Designing a nanobody against a DUF4442 protein

The target is a DUF4442 domain-containing protein from Mycobacteriales.

Target sequence: MSFFGKAYEPFVPFGGSDPDFAKLREVANGLAPHTEHNDIRIIDLDAERAVAQIPDVTHLHNHVGTVHAAALYLGAEFCAAAAFVGTAAAHLERVEWMVVRDCRAVYTRPATGTITATAAVDLRAVRELAARGEPGRLDVDAKAVLRDPGGAVVGKVYFDYVCQIS

Starting nanobody, numbered sequentially along the chain: EVQLVESGGGLVQPGGSLRLSCVGSGRTLNDLSVGWYRQAPGQEPEFLARIYTDGKTRYADSVKGRFTISRDLAKSTVYLQMDYLKPEDTAVYYCNAFDVKRVDEAWGQGTQVTVSS

Predicted structure:
């Protein structure tokens, strides 16, 4: 068993062909000390996307008083990882680990107010996971879009994950 | 950019039925999943049902067996059939469209449903 394989075990009971998305969300929000400490939370999760909130609070600000780009990235990455859990819910027992290999962030506006991240994964990766019968590595592409309370896009982040399956 | 308009809300007696419509414009619904949510005053929005691009559906436990989501892509319309309505179904009903590839969504303005004697 690889070191990372245990990271997905807490999700396995709530996956399967009829996933409990509320429980999957609860597990996600309880597993990551960094996001929990910063009050960055998944607020919605289903089979195609996740939504996270990033609070507009002092300890997440940059030097000019808007939400720091690093906090935006943290929320976006957390959201994209959660979107994978929801989309791959039927196959979580086969996921040993998943890590960010590469990413690109585009920030388009100052981020003020509670920021919402919405993220999804490329479904081709999940179809390949479902079809593959042997262990191996899988590339997972994901995207998160960050919006302010008015709905304006303040940034987008693109993720290239590497996923090890059993 | 898709724009969504809900219709079909109104006043209905307990045990009655309504069919809500969500009409999309600006782009086709072929590549969009569409869902229904509701919100009563002072409460958070509640997911009800969603129809995905491949035609699969998902329902919240609270409405399973009473509500049915369907679509007519030629008319750019998604429907929510609501049967055996109860007073606790009273809320503003919203449709939501989501584009998985663009990671983009749109909301309608809502339609009021009131279930009362």
């Amino acid at each position: 068993m690889s070191f990372f394989g245990k990271a997905y075990e807490p999700f396995v009971p709530f996956g399967g062909s009829d996933p409990d998305f509320a429980k999957l969300r609860e597990v996600a929000n309880g597993l990551a000390p960094h996001t929990e400490h910063n009050d960055i939370r998944i607020i919605d999760l289903d089979a195609e996307r996740a939504v996270a909130q990033i609070p507009d609070v002092t300890h997440l600000h940059n030097h000019v008083g808007t939400v720091h780009a690093a906090a935006l990235y943290l929320g976006a990455e957390f959201c994209a990882a959660a979107a994978f859990v929801g989309t791959a819910a039927a196959h979580l027992e086969r996921v040993e680990w998943m890590v960010v290999r590469d990413c690109r962030a585009v920030y388009t506006r100052p981020a003020t107010g509670t920021i919402t991240a919405t993220a999804a994964v490329d479904l081709r990766a999940v179809r390949e996971l479902a079809a593959r019968g042997e262990p191996g590595r899988l590339d997972v592409d994901a995207k998160a879009v960050l919006r302010d309370p008015g709905g304006a896009v303040v940034g987008k982040v693109y993720f290239d994950y590497v996923c090890q399956i059993s | 950019e898709v724009q969504l308009v809900e219709s079909g809300g109104g006043l209905v007696q307990p045990g009655g039925s309504l069919r809500l419509s969500c009409v999309g414009s600006g782009r086709t619904l072929n590549d969009l999943s569409v869902g229904w949510y509701r919100q009563a005053p002072g409460q958070e929005p509640e997911f009800l049902a969603r129809i995905y691009t491949d035609g699969k559906t998902r329902y919240a436990d609270s409405v399973k067996g009473r509500f049915t989501i369907s679509r007519d892509l030629a008319k750019s319309t998604v429907y929510l059939q609501m049967d055996y309505l109860k007073p606790e179904d009273t809320a503003v009903y919203y449709c939501n469209a989501f584009d998985v590839k663009r990671v983009d969504e749109a909301w309608g303005q809502g339609t009021q449903v009131t279930v009362s004697s």

Every structure here, and every gain, loss or tie in binding, is a computational estimate rather than a measurement.

1. What verdict would you give F98L with E105L, both in the binder's CDR3? Result: Unfavourable; predicted binding falls far below that of the starting design, our baseline. F98 rests against the target's E48, R49 and T118, while E105 only grazes its R49, T118 and R147. The variant has no reliable bound structure. An aromatic ring and a negative charge disappear together, so neither can be singled out.

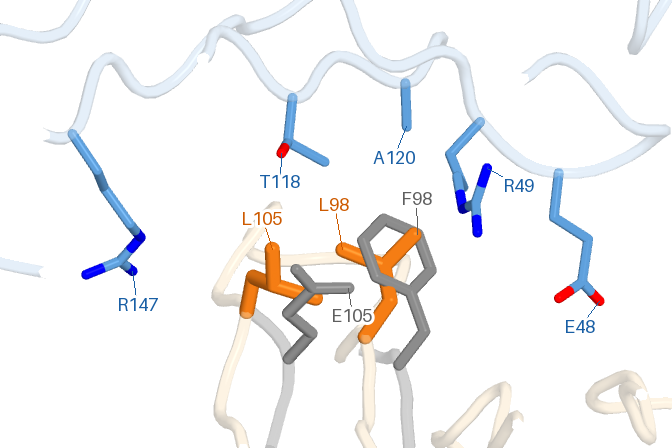
F98L and E105L near target E48, R49, T118 and R147, with old side chains gray, new ones orange and target residues blue. The close-ups each come from a single predicted structure, whose polar contacts are dashed; some don't hold up in repeat predictions, and the text doesn't count them.

2. Can you tell whether R102E, in CDR3, improves or worsens binding? Result: Neither; the prediction is about level, and the baseline stays. Arginine and glutamate both make a backbone hydrogen bond with the target's K143. A main-chain contact can survive a charge reversal, which probably explains the tie.

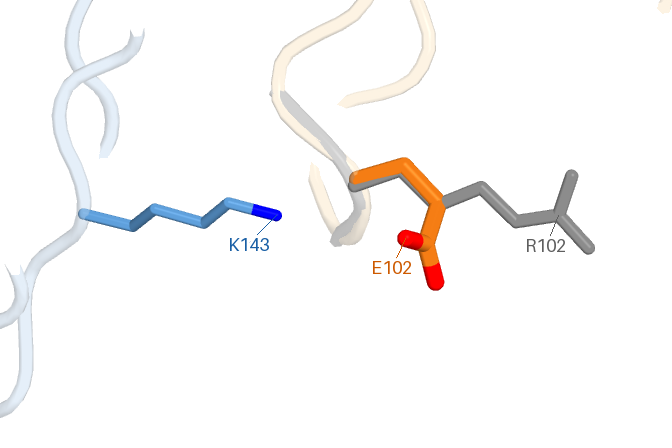
R102E beside target K143.

3. Is the R50A variant, altered in CDR2, going to bind worse? Result: No, it is predicted to bind better and becomes the baseline. R50 forms a salt bridge with the target's E48 but also lies near the target's positive R49. Alanine makes no lasting contact. The binder's Y52 gains packing on target A47 and its T53 gains hydrogen bonds to E48, while its Y37 lets go of R49 and its F98 leaves E48. Relief from repulsion and bulk seems to outweigh the lost bridge.

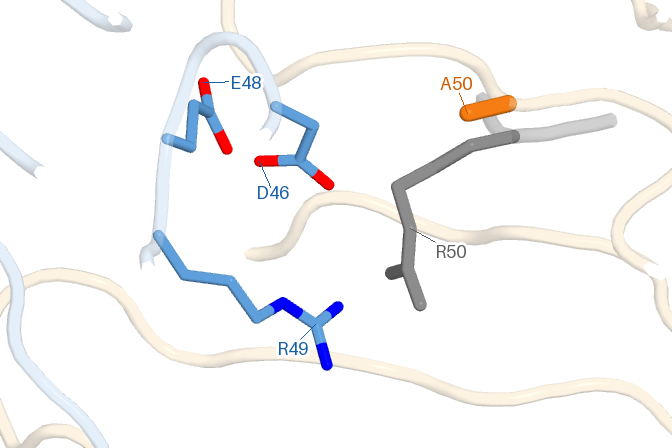
R50A with target D46, E48 and R49.

4. Does V103K, in CDR3, represent an improvement? Result: No, a large predicted regression. V103 nestles against the target's T118, A119, K143 and V145, and with lysine the model cannot place the binder confidently. With the rest of the loop as it stands, a long, positive side chain may fit poorly on this partly nonpolar patch beside K143.

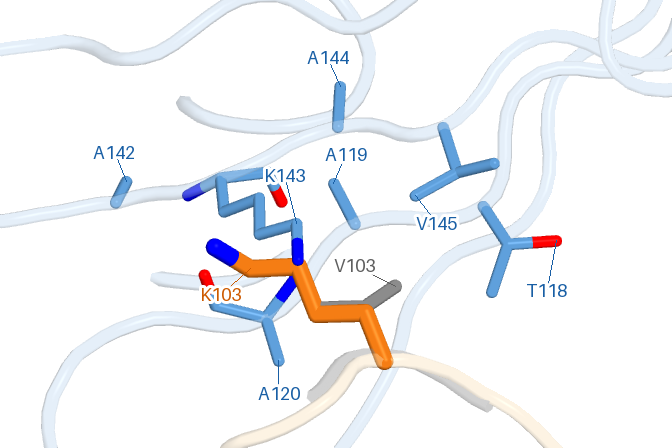
V103K laid onto the baseline's pose, near target T118, A119, K143 and V145.

5. Is Y52I with R58Y, both in CDR2, an upgrade over the baseline? Result: No, it is a steep predicted downgrade. Y52 lies against the target's A47 and E48, and R58 against its F21. No convincing complex emerges for the pair. Losing tyrosine's flat ring could matter, as could losing arginine's charge near an acidic loop, but this design cannot separate the two.

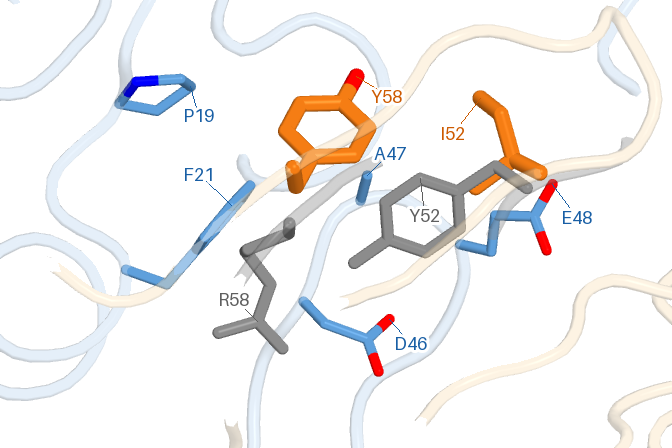
Y52I and R58Y with target F21, D46, A47 and E48.

6. How would you judge V103P in CDR3? Result: Unfavourable; expected binding drops sharply. Valine's packing on the target's T118, A119, K143 and V145 gives way to an uncertain placement. Proline is also small and nonpolar, but it restricts the backbone and lacks an amide hydrogen, so it may distort the loop against these strands.

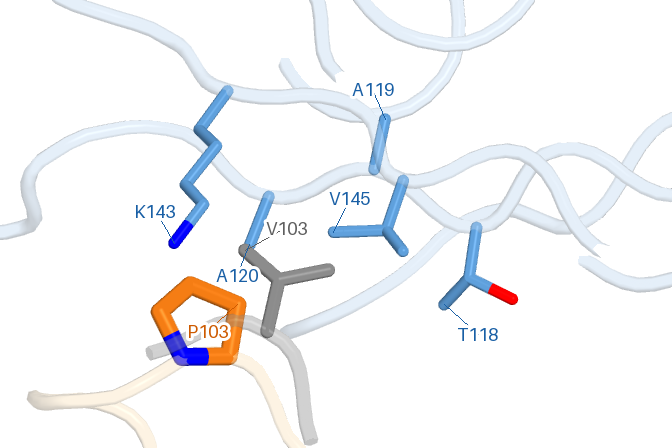
V103P laid onto the baseline's pose, near target T118, A119, K143 and V145.

7. Does V103K with D104E, both in CDR3, improve or worsen binding? Result: It worsens predicted binding greatly. The baseline has V103 on its strand patch and D104 in a salt bridge with the target's R147; the variant finds no dependable fit. V103K already does this alone, so we learn only that a longer acid at 104 does not rescue it.

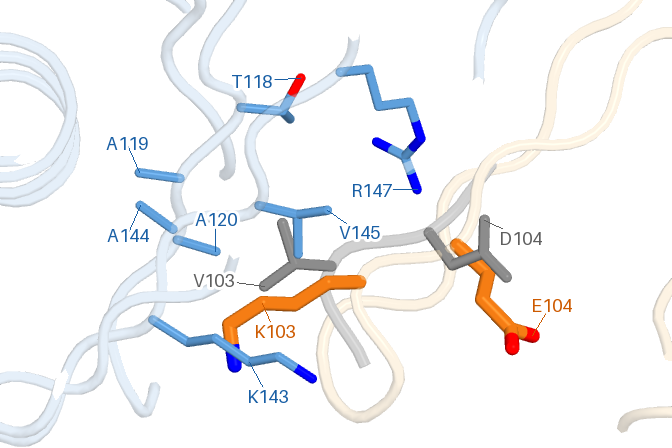
V103K and D104E laid onto the baseline's pose, near target T118, K143, V145 and R147.

8. Will the N96R variant, altered in CDR3, bind worse? Result: Yes, far worse by the prediction. N96 hydrogen-bonds to the target's R49. Arginine instead forms salt bridges with target D46 and E48, but brings its own positive charge close to R49. The binder's T53 loses its bonds to E48, its F98 leaves T118, and its D61 approaches the similarly charged target D18. The new bridges, and a few other gained contacts, apparently cannot pay for this disruption.

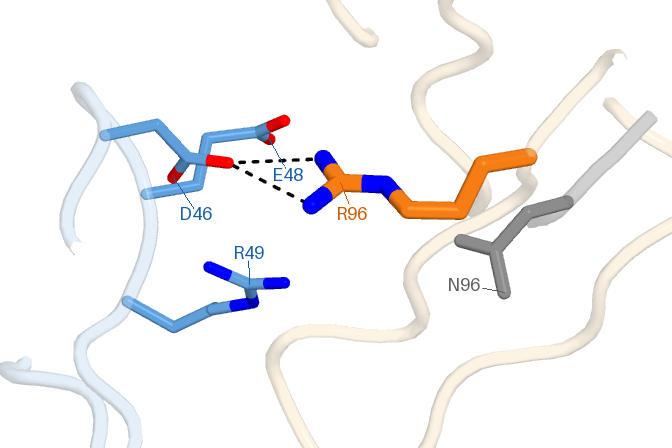
N96R with target D46, E48 and R49.

9. Is S33T in CDR1, together with V100P in CDR3, an improvement? Result: No, predicted binding regresses badly. S33 hydrogen-bonds to the target's E48, and V100 leans on its E48 and L123. The variant's position on the target is unresolved. Threonine's extra methyl group might crowd E48, or proline might bend CDR3 away.

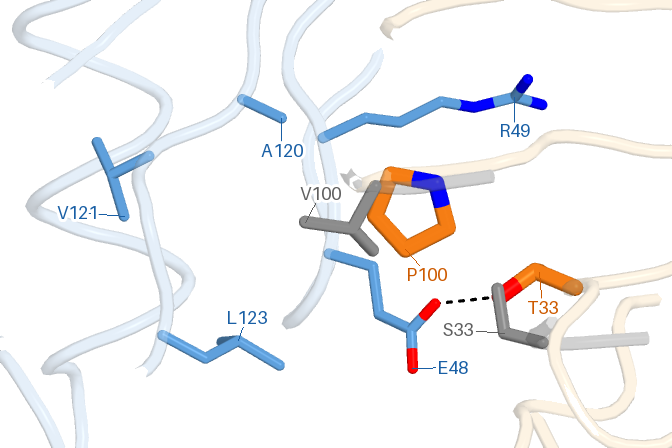
S33T and V100P with target E48, R49 and L123.

10. Would you call V103K with E105D, both in CDR3, an upgrade? Result: Yes, it is a predicted upgrade and the new baseline. The binder shifts on the target. Position 103 moves from target T118, A119, K143 and V145 to A120, V121, D122 and K143, bringing lysine beside an acid. E105 had bridged to target R49; the shorter D105 packs and hydrogen-bonds with T118, and makes a salt bridge and a backbone hydrogen bond with R147. The binder's Y37 gains bonds to target D44 and R49, although its Y52 leaves A47 and its T53 releases E48. Since V103K alone fares so poorly, E105D appears to enable an arrangement that suits lysine. Its effect without V103K is untested.

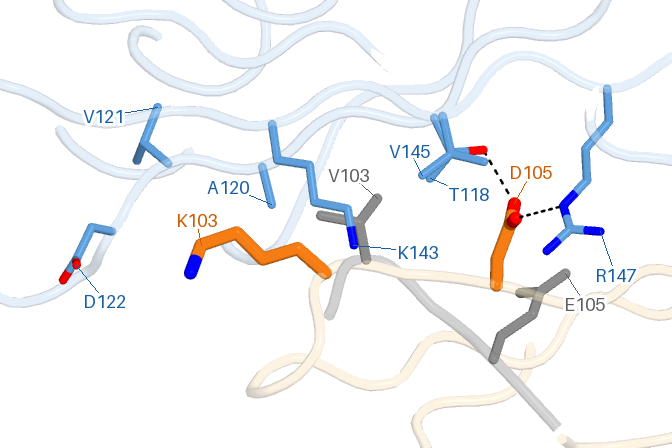
V103K and E105D with target T118, A120, V121, D122, K143 and R147.

11. What is your verdict on F98L by itself, in CDR3? Result: Favourable; computed binding rises, and the replacement joins the baseline. F98 touches the target's E48, R49, T118 and A120, whereas leucine keeps only R49 and A120. The binder's S33 gains hydrogen bonds to R49 as its Y37 loses one, and its R58 moves away from that positive charge and packs on target F21. The smaller side chain may let its neighbours settle. The loss in design 1 could therefore reflect E105L or the earlier surroundings.

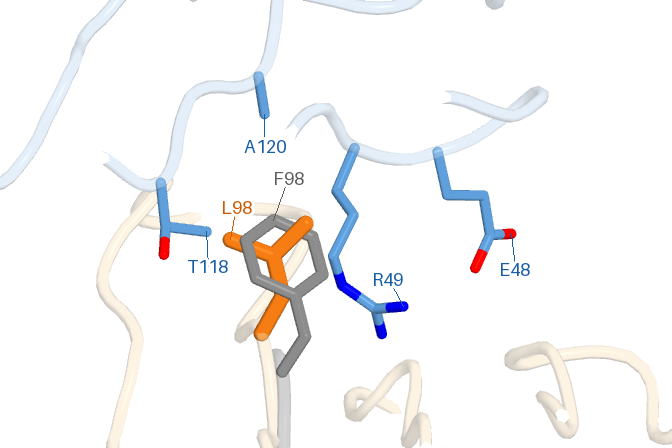
F98L with target E48, R49, T118 and A120.

12. Can you say whether A50R in CDR2, with D104E in CDR3, helps or hurts? Result: It hurts predicted binding severely. A50 just brushes the target's D46, and D104 now forms salt bridges with its K143 and K156. The pair yields no trustworthy complex. Arginine restores bulk and charge near the target's R49, while glutamate lengthens a well-placed acid; this design alone cannot apportion the loss.

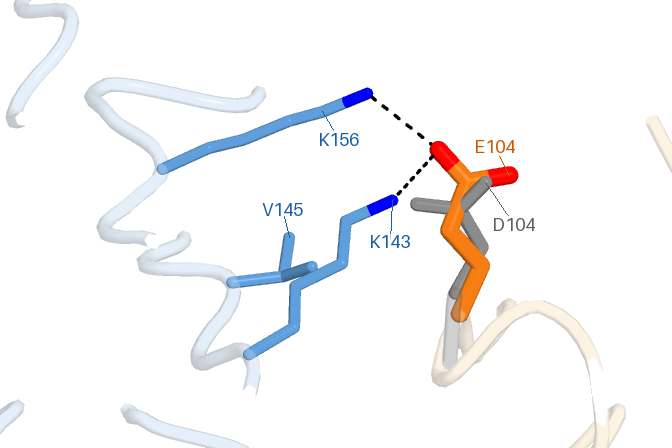
The D104E replacement with target K143, V145 and K156.

13. Is A50R on its own going to bind worse? Result: Yes, the prediction is much worse. Trading alanine's light touch on target D46 for arginine is enough to leave the binder without a settled position. As design 3 suggests, this spot near the target's R49 seems to favour a small, uncharged residue. D104E is thus not needed to explain design 12.

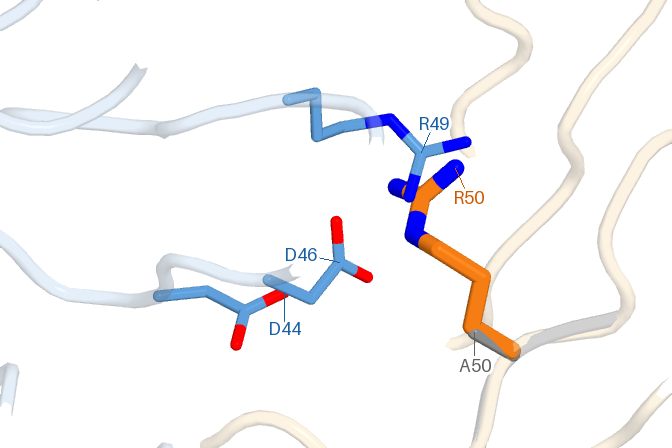
A50R laid onto the baseline's pose, near target D44, D46 and R49.

14. Does T53I, in CDR2, mark an improvement? Result: No, a major predicted regression. In the current baseline T53 again hydrogen-bonds to the target's E48, and with isoleucine no clear binding arrangement appears. Both side chains are branched, but isoleucine has no hydroxyl and would put a larger, greasy group beside a carboxylate, a plausible cause.

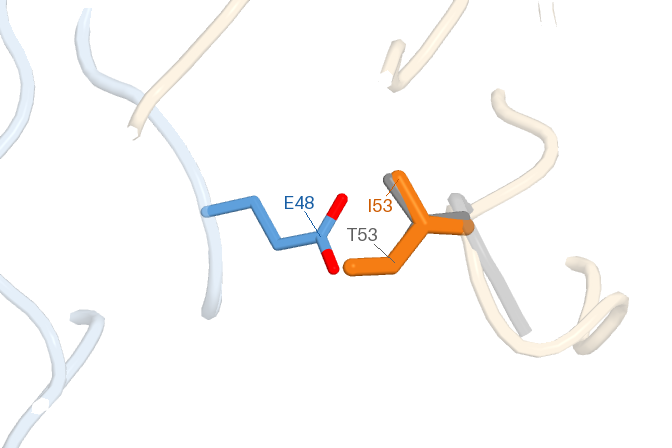
T53I laid onto the baseline's pose, beside target E48.

15. Is K101R with R102D, both in CDR3, a step up from the baseline? Result: No, it is predicted to be a long step down. K101 has no persistent target contact, and R102 makes only its backbone bond with target K143, yet the variant cannot be placed reliably. The contacts do not explain this, especially as glutamate was tolerated at 102 in design 2. The loop's own shape may be affected.

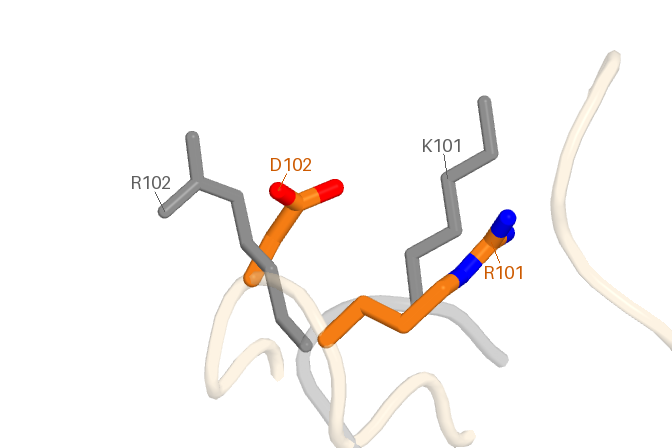
K101R and R102D laid onto the baseline's pose, with no target residue close enough to draw.

16. What verdict would you give A50R in CDR2 with R102D in CDR3? Result: Unfavourable; modelled binding goes down a long way. The baseline's faint contact from A50 to target D46 and backbone bond from R102 to target K143 give way to a doubtful complex. A50R is this damaging alone, so R102D offers no rescue, and its own effect remains unknown.

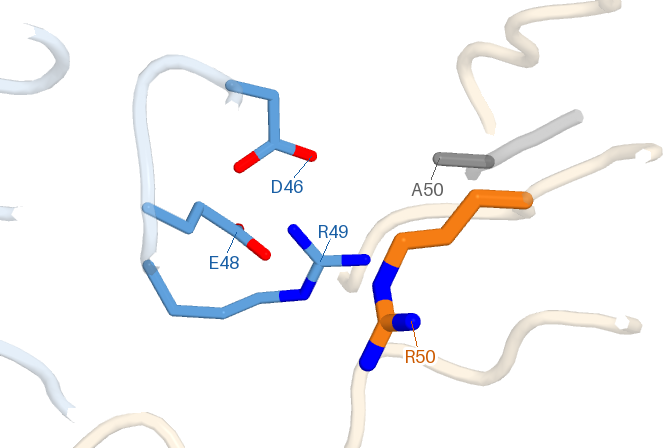
The A50R replacement with target D46, E48 and R49.

17. Does S33P in CDR1, with R58E in CDR2, improve or worsen binding? Result: It worsens predicted binding markedly. S33 hydrogen-bonds to the target's E48 and R49, while R58 packs on its F21 and forms salt bridges with its D44 and D46. No credible fit is found for the variant. Proline removes hydrogen-bond donors, and glutamate would face two acids, so either could be responsible.

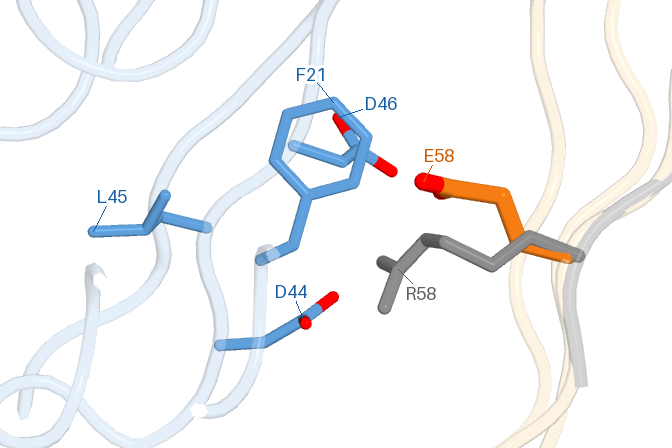
The R58E replacement laid onto the baseline's pose, near target F21, D44 and D46.

The best design overall is design 11, which carries R50A, F98L, V103K and E105D. It has a confidently modelled interface and is predicted to bind far better than the starting nanobody.

Final sequence: EVQLVESGGGLVQPGGSLRLSCVGSGRTLNDLSVGWYRQAPGQEPEFLAAIYTDGKTRYADSVKGRFTISRDLAKSTVYLQMDYLKPEDTAVYYCNALDVKRKDDAWGQGTQVTVSS

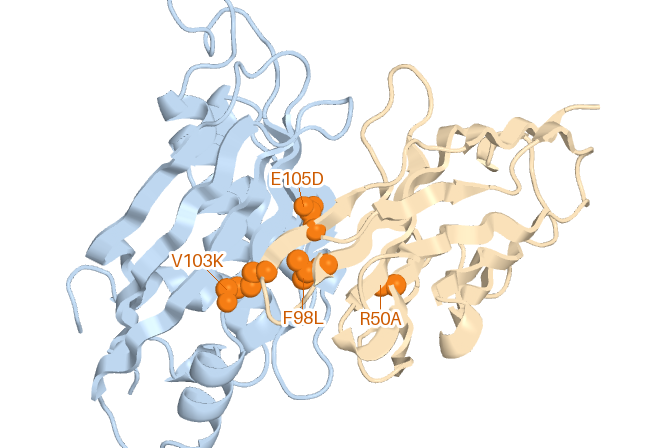
The final complex, with the target pale blue, the binder pale orange and side chains that differ from the start as orange spheres.

What does this target want from a binder? Around its E48 and R49, the predictions favour neutral hydrogen-bonding side chains: the binder's S33, T53 and N96. They also favour a small residue at binder position 50 and, in the final arrangement, leucine at 98 against target R49 and A120. The target's acidic D44 and D46 are met by the binder's R58, which also covers F21, and by the tyrosines Y37 and Y52.

Along the target's strands, the predictions favour matched charges from CDR3. The binder's K103 pairs with target D122, its D104 with K143 and K156, and its D105 with R147. Lysine at 103 is favoured only in company with aspartate at 105. Binder framework residues extend the interface, with E44 bridging to target R41 and W107 resting on V51 and T116, though neither was varied.

The predictions argue against arginine at binder positions 50 and 96, where it approaches the target's R49 even when it gains salt bridges. They also disfavour isoleucine at 53 and proline at 103. Replacements that lost only in pairs deserve caution, but their individual effects remain open.